# Editing a nanobody against a GFA family protein

The target is a GFA family protein from Ciceribacter.

Target sequence: MPSNDELPQERRLRGGCMCEAVTYEVADNFLYAINCHCSKCRRTTGSAFKPIAGVAVEDFEVTAGTDNLFRHGDPDGIHDMHCRTCGSLVYSWIAERGTVKVHVPMGTLMDAPSIRPAMHIFVGSKAPWFEITDDLPQYVSFPP

Starting nanobody, numbered sequentially along the chain: EVQLVESGGGLVQAGGSLRLSCVASGIRSGLDFAAWYRQPPGNERDWVATIFLGGTQYADSVKGRFTVSRDNAKNTLYLQMNSLEPEDTATYYCWDFLNGIWGQGTLVTVSS

Computed backbone of the complex, before any changes:
């Protein structure tokens, strides 16, 4: 059983915006998953928090609707990509000192990822109407 | 599995500089979510600095003197410590948030 679990078990997960004008595929090989409660994440999603799955850029591909993406933020750094038609936040681009990672809002996945969030960050900005009920570590801002 | 090994500690005179290194092995994501902590002799472990994706944050006591950085190619986290003061004397630890692990520490002694 180790060989099948360790070799080409990489599922391809489908995802996209609400209207499906923008779609993507991502390898089920995420580097991390976290729940971010910062005010930007809450406001850009309209949600209590943003469940983020981070993936290497080579594991993520927009499969349709590239011309229907609307960018918010620094084109050469950190930015969010929304569907121009329906407004869904489809993914975020995280460029840092010569490396790029893609943050997938987990709610845009149409297929279930194997990874689960490991922690809550920026809970100092947590929505006052939402209660965290899991036992995951919680950090007020950046983990100090 | 995952290991963090700090190095670069030693004895230095007040006003001096040191650069600490934390080398990670057995990790996939690198040190994207990492921090430096320090434990002065006979005291509890105190937060020093955090690197979190593209952002950095520092304890007030070290702002302007210490800089955290990362070398992705070497899978290494650095702490550049300048203008060292005797109160900076401590064992310095690297922490990885994703795996929940500490390094073994490296001792820094700042003499007056």
């Amino acid at each position: 059983m180790p060989s099948n679990d360790e070799l080409p078990q990489e599922r391809r997960l489908r995802g996209g915006c609400m209207c499906e004008a923008v779609t993507y595929e991502v390898a089920d090989n995420f580097l991390y998953a976290i729940n971010c409660h910062c005010s930007k994440c809450r406001r850009t999603t309209g949600s209590a928090f943003k469940p983020i799955a981070g993936v290497a850029v080579e594991d993520f591909e927009v499969t349709a609707g590239t011309d229907n993406l609307f960018r918010h933020g620094d084109p050469d750094g950190i930015h969010d990509m929304h569907c121009r038609t329906c407004g869904s936040l489809v993914y975020s681009w995280i460029a840092e000192r010569g490396t790029v990672k893609v943050h997938v809002p987990m709610g845009t996945l149409m297929d279930a990822p194997s990874i689960r969030p490991a922690m809550h960050i920026f809970v100092g900005s947590k929505a006052p109407w939402f209660e965290i009920t899991d036992d995951l570590p919680q950090y007020v801002s950046f983990p100090p | 599995e995952v290991q963090l090994v700090e190095s670069g500690g030693g004895l230095v005179q007040a006003g001096g500089s040191l650069r600490l290194s934390c080398v990670a092995s057995g990790i996939r994501s690198g040190l994207d979510f990492a921090a430096w902590y320090r434990q002065p002799p006979g005291n509890e472990r105190d937060w020093v600095a955090t690197i979190f994706l593209g952002g950095t944050q520092y304890a007030d006591s070290v702002k302007g003197r210490f800089t955290v950085s990362r070398d992705n190619a070497k899978n290494t986290l650095y702490l550049q410590m300048n203008s060292l003061e005797p109160e900076d004397t401590a064992t310095y630890y690297c922490w990885d948030f994703l795996n929940g692990i500490w390094g073994q520490g490296t001792l820094v002694t700042v003499s007056s």

Nothing here is measured: all structures and effects on binding are computed predictions.

## Mutant 1

Does L98→F in the binder's CDR3 enhance predicted affinity over the starting design, our first baseline?

Result: No, it diminishes it. L98 rests against target Y32, and the larger, rigid ring may fit poorly there. The mutant has no reliable pose to confirm this.

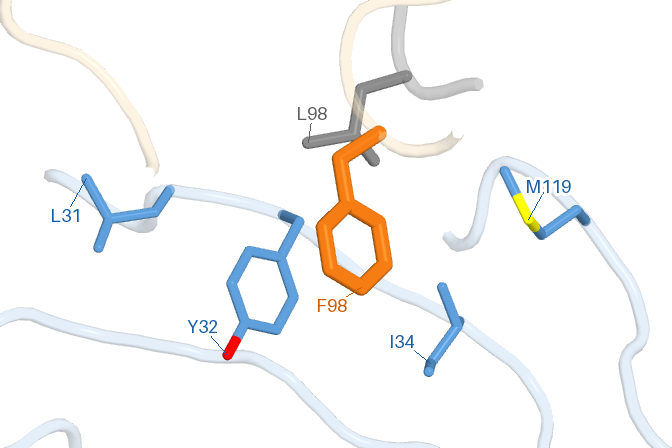
L98→F near target Y32 and I34, with the old side chain gray, the new one orange and target residues blue. Throughout, dashed lines are the polar contacts of just the one model drawn; only those that persist from model to model count as bonds in the text.

## Mutant 2

Do F33→Y, L53→V and F97→M weaken or strengthen the modelled association?

Result: They weaken it greatly. In the baseline, binder F33 contacts target Y32, I34 and M119, binder F97 contacts target M119, Y139 and P143, and binder L53 only grazes the surface. The mutant cannot be placed confidently. Disturbed hydrophobic packing is plausible, but no single edit can be blamed.

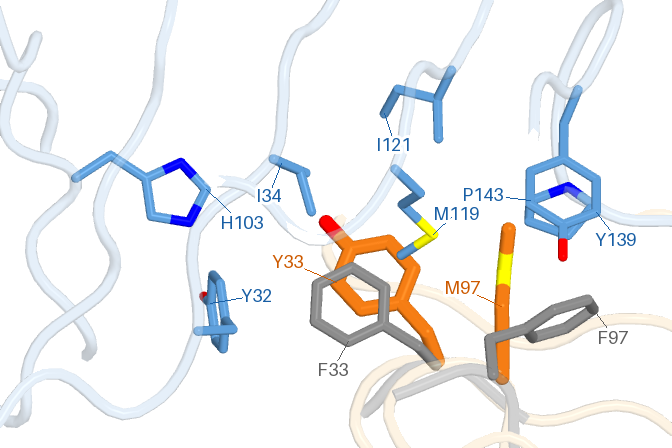
F33→Y and F97→M, laid onto the baseline pose, near target Y32, I34, M119 and P143.

## Mutant 3

Do L53→R and F97→I compromise predicted binding?

Result: Yes, severely. Binder position 53, beside target Y32, E96 and H103, gains a charge, while position 97 again loses its ring. Either could matter, and no dependable pose emerges.

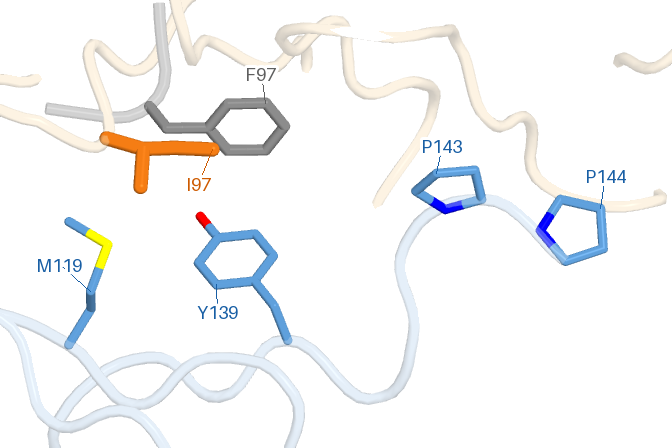
F97→I near target M119, Y139 and P143.

## Mutant 4

Should the CDR2 pair T50→V and Q57→K be avoided?

Result: No, it boosts predicted binding and becomes the baseline. Binder V50 trades threonine's hydrogen bond to the target P143 backbone for nonpolar contact with target F142 and P144. Binder K57 keeps glutamine's contact with target F142, adds a hydrogen bond to its backbone and reaches P144. This hold on the target's C-terminal tail seems to outweigh some packing lost by binder F33 and F97, though neither edit is tested alone.

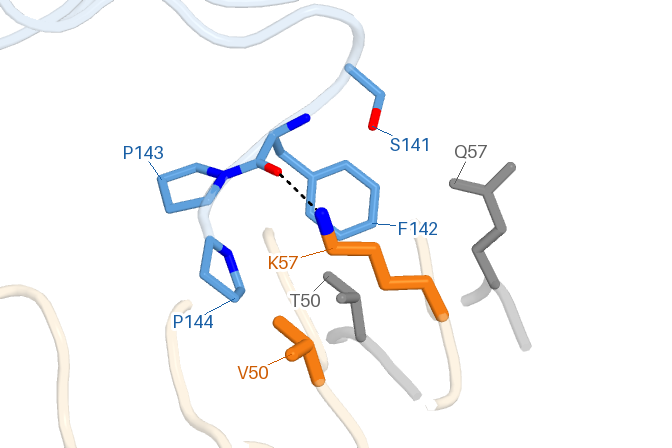
T50→V and Q57→K beside target F142, P143 and P144.

## Mutant 5

If I introduce K57→R, does predicted binding go down?

Result: Yes, it drops. Arginine still lies against target F142 but loses the backbone hydrogen bond and the contact with target P144. With the charge unchanged, geometry probably explains lysine's advantage.

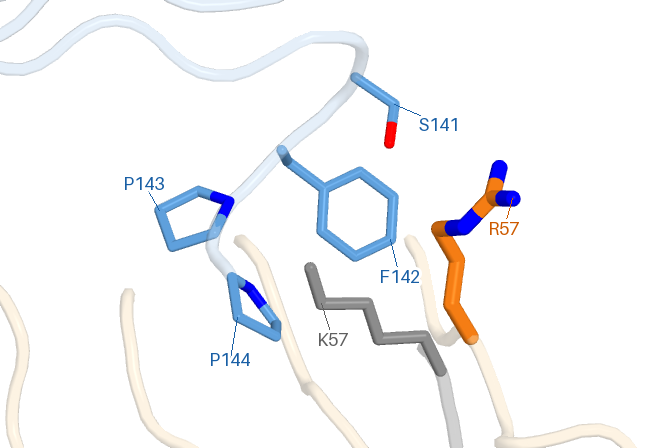
K57→R beside target F142 and P144.

## Mutant 6

Do K57→M and F97→Y enhance predicted affinity over the baseline?

Result: No, they diminish it. Binder Y97 keeps target P143 and adds Y139, but binder M57 merely brushes target P143. Methionine cannot donate lysine's hydrogen bond to target F142, a likely cost, although the tyrosine may contribute.

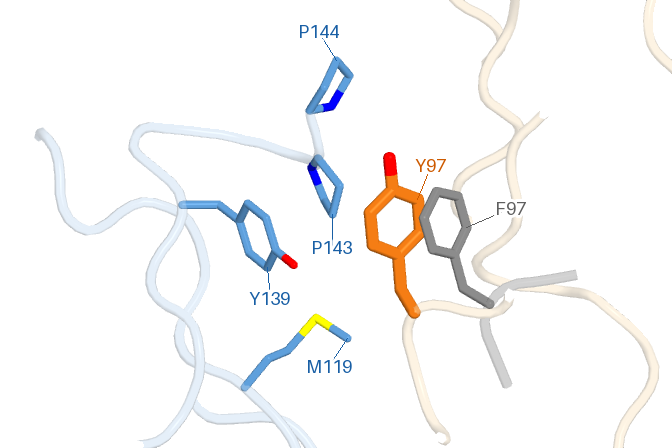
F97→Y near target Y139 and P143.

## Mutant 7

Do F97→L and L98→N weaken or strengthen the modelled association?

Result: They weaken it sharply, leaving no trustworthy pose. The original CDR3 residues cover target P143 and Y32, respectively. Shrinking one and making the other polar probably sacrifices hydrophobic contact.

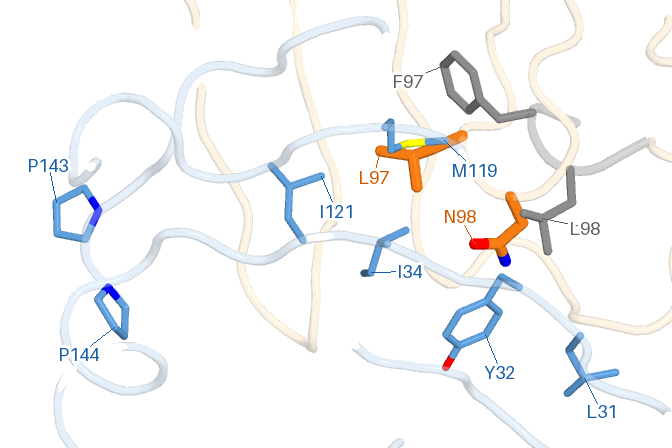
F97→L and L98→N near target Y32 and P143.

## Mutant 8

Do F33→L, V50→K and F52→Y compromise predicted binding?

Result: Yes, badly. In the baseline, binder F33 meets target Y32 and I34, binder V50 meets the tail, and binder F52 spans target I34, M119, I121, F142 and P143. Burying a charge and a hydroxyl on this nonpolar surface could be costly, as could losing a ring, but the mutant's placement is too uncertain to tell.

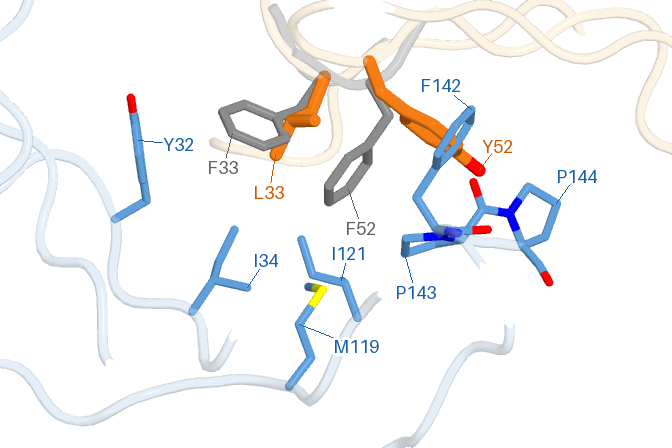
F33→L and F52→Y, laid onto the baseline pose, near target I34, M119, I121 and F142.

## Mutant 9

Should D32→F in CDR1 be avoided on this baseline?

Result: Yes, predicted binding drops. The ring lies against target L31, Y32 and K101, but aspartate's salt bridge to K101 disappears. Binder R28 also loses target N29 and L31, and binder F52 loses target I34. The new packing apparently falls short of repaying these losses.

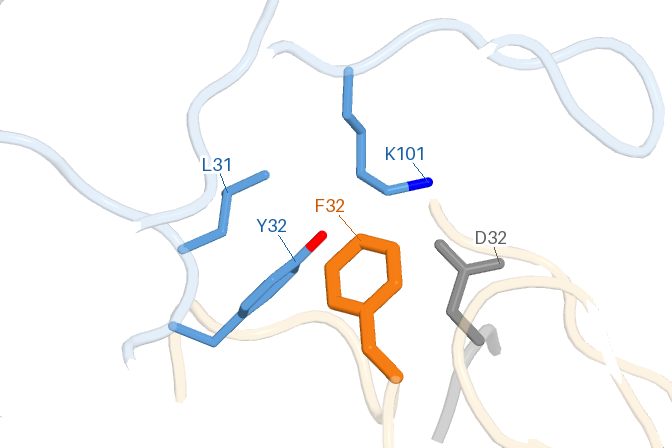
D32→F beside target L31, Y32 and K101.

## Mutant 10

If I introduce R28→T, does predicted binding go down?

Result: Yes, it drops. In CDR1, R28 hydrogen-bonds to the target N29 backbone and leans on target L31. Threonine, probably too short, only skims L31. Contacts elsewhere are both gained and lost.

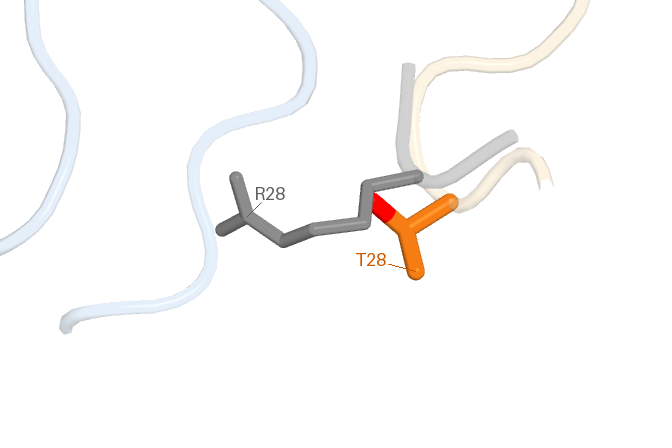
R28→T, with the old binder laid onto the new pose and no target residue near enough to draw.

## Mutant 11

Does R28→N enhance predicted affinity over the baseline?

Result: No, it diminishes it. Asparagine hydrogen-bonds to target N29 but gives up L31, while binder W47 and V50 lose contact with the tail. A hydrogen bond alone seems unable to replace arginine's reach.

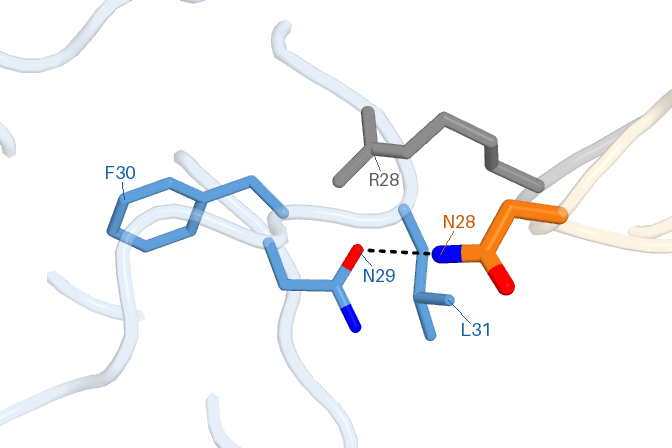
R28→N near target N29 and L31, with the old binder laid onto the new pose.

## Mutant 12

Do S29→I and G55→A weaken or strengthen the modelled association?

Result: They do neither appreciably, so the baseline stays. The pose shifts, and binder position 29 loses its contact with target L31 and its backbone hydrogen bond to target K101. Binder A55 settles against target F142, which glycine hardly reaches. Gains and losses may cancel.

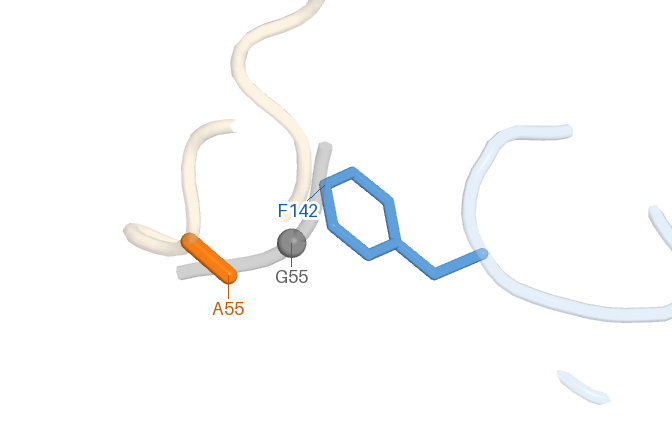
G55→A beside target F142.

## Mutant 13

Does V50→Y compromise predicted binding?

Result: Yes, it does. Tyrosine keeps valine's partners, adds target P143 and hydrogen-bonds to the target F142 backbone. However, binder W47 loses target P144, and binder F52 loses target I34 and M119. The bulky ring may gain its contacts at its neighbours' expense.

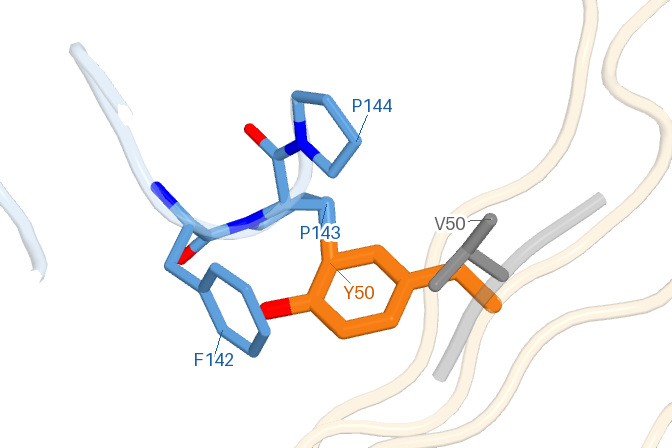
V50→Y beside target F142, P143 and P144.

## Mutant 14

Should G55→M in CDR2 be avoided?

Result: No, it boosts predicted binding and joins the baseline. Where glycine scarcely meets target F142, methionine lies against both F122 and F142. Its flexible, sulfur-containing chain suits aromatic surfaces and appears to extend the interface without disturbing other contacts.

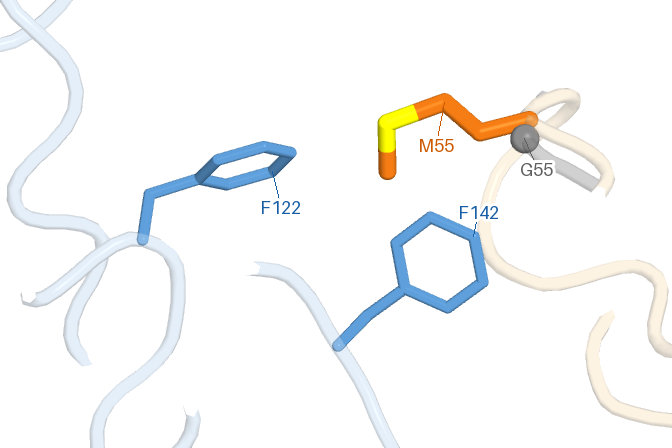
G55→M beside target F122 and F142.

## Mutant 15

If I introduce D32→F with binder M55 in place, does predicted binding go down?

Result: Yes, it drops. The ring again meets target L31, Y32 and K101, and possible repulsion from target E96 is removed. That apparently fails to offset losing the K101 salt bridge, binder S29's backbone hydrogen bond to K101 and binder F52's contact with target I34.

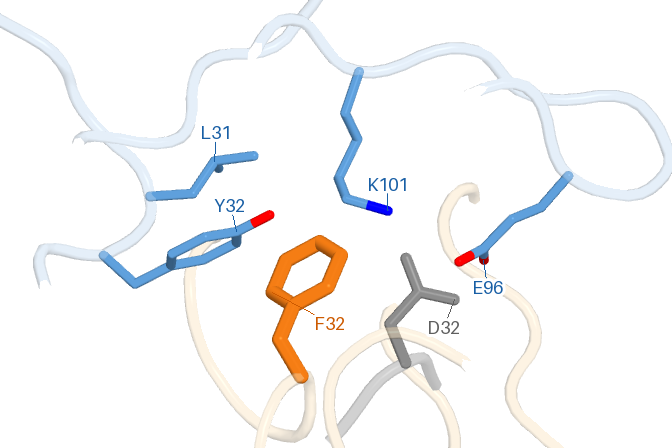
D32→F near target Y32, E96 and K101.

## Mutant 16

Do G54→D, T56→R and L98→W enhance predicted affinity over the baseline?

Result: No, they diminish it greatly. At two previously marginal positions, binder D54 reaches target I78 and binder R56 forms a salt bridge with target E96. Binder W98 spreads from target Y32 to I34, while binder F33 loses both. Tryptophan may be displacing F33, though the edits are not separated.

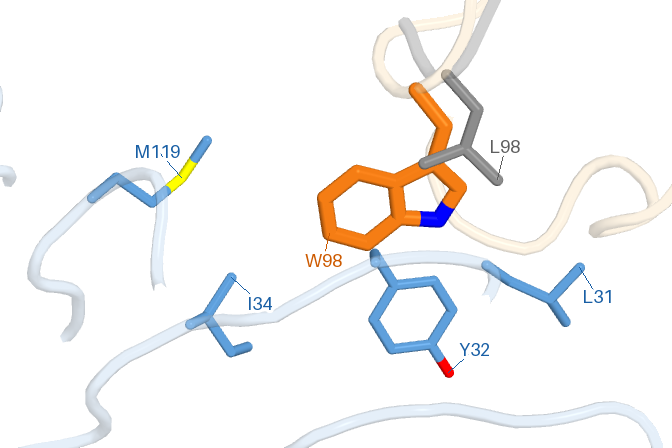
L98→W near target Y32 and I34.

## Mutant 17

Do S29→G, F52→L and G54→F weaken or strengthen the modelled association?

Result: They weaken it greatly. The pose shifts, with binder F54 contacting target I94 and E96 and making a backbone hydrogen bond to target R97. Meanwhile, binder L52 lacks phenylalanine's contacts with target I34, M119 and I121, binder G29 lacks the bond to target K101, and binder V50 and K57 release target F142. The new patch seems a poor exchange for the central one.

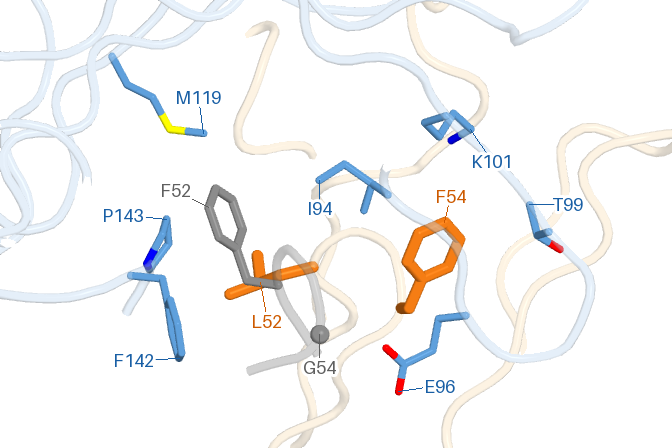
F52→L and G54→F near target I94, E96, M119 and F142.

## Mutant 18

Do D32→F, V50→T and G100→K compromise predicted binding?

Result: No, they improve it and are kept. Binder F32 exchanges the salt bridge for packing against target Y32 and K101, also removing a like charge near target E96. Restored binder T50 gives up target P144, contacts F142 and P143, and regains its hydrogen bond to the P143 backbone. Binder position 100 makes no lasting contact before or after. Since D32→F alone loses twice, the gain seems to need one or both accompanying edits, and the contacts do not settle which.

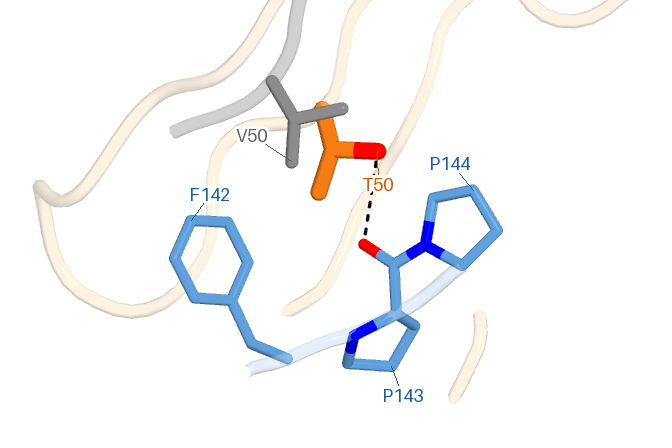
V50→T beside target F142, P143 and P144.

## What this target wants

Mutant 18 is the best design, predicted to bind far better than the start. It carries D32→F, G55→M, Q57→K and G100→K.

Final sequence: EVQLVESGGGLVQAGGSLRLSCVASGIRSGLFFAAWYRQPPGNERDWVATIFLGMTKYADSVKGRFTVSRDNAKNTLYLQMNSLEPEDTATYYCWDFLNKIWGQGTLVTVSS

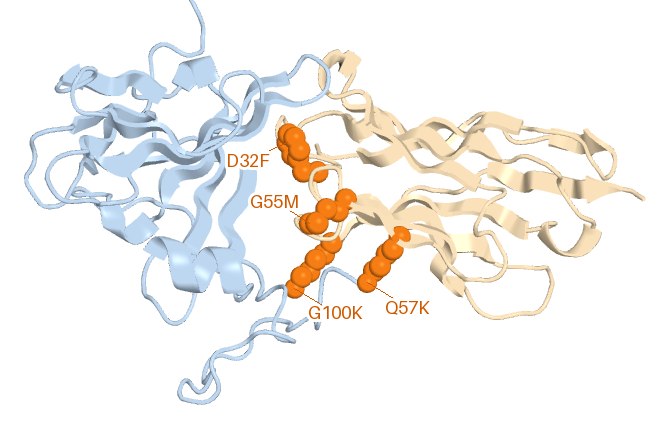
The final complex, with the target pale blue, the binder pale orange and side chains that differ from the start as orange spheres.

The predictions favor a hydrophobic centre, with binder F52 bridging target I34, M119, I121 and the tail. Binder F33 and L98 cover target Y32, while binder F97 and W47 meet target P143 and P144, respectively.

Around the tail, they favor methionine at binder position 55 against target F122 and F142, and side chains that can hydrogen-bond to the backbone: lysine at 57 and, in the final combination, compact threonine at 50. Arginine is preferred over shorter polar residues at binder position 28, and in the final design it forms a salt bridge with target D59.

The predictions disfavor tyrosine at binder position 50, arginine at 57, phenylalanine at 98 and D32→F on its own. Every mutant altering binder F33, F52 or F97 also fares worse, though always alongside other edits. Added contacts look most useful when they leave the central packing intact.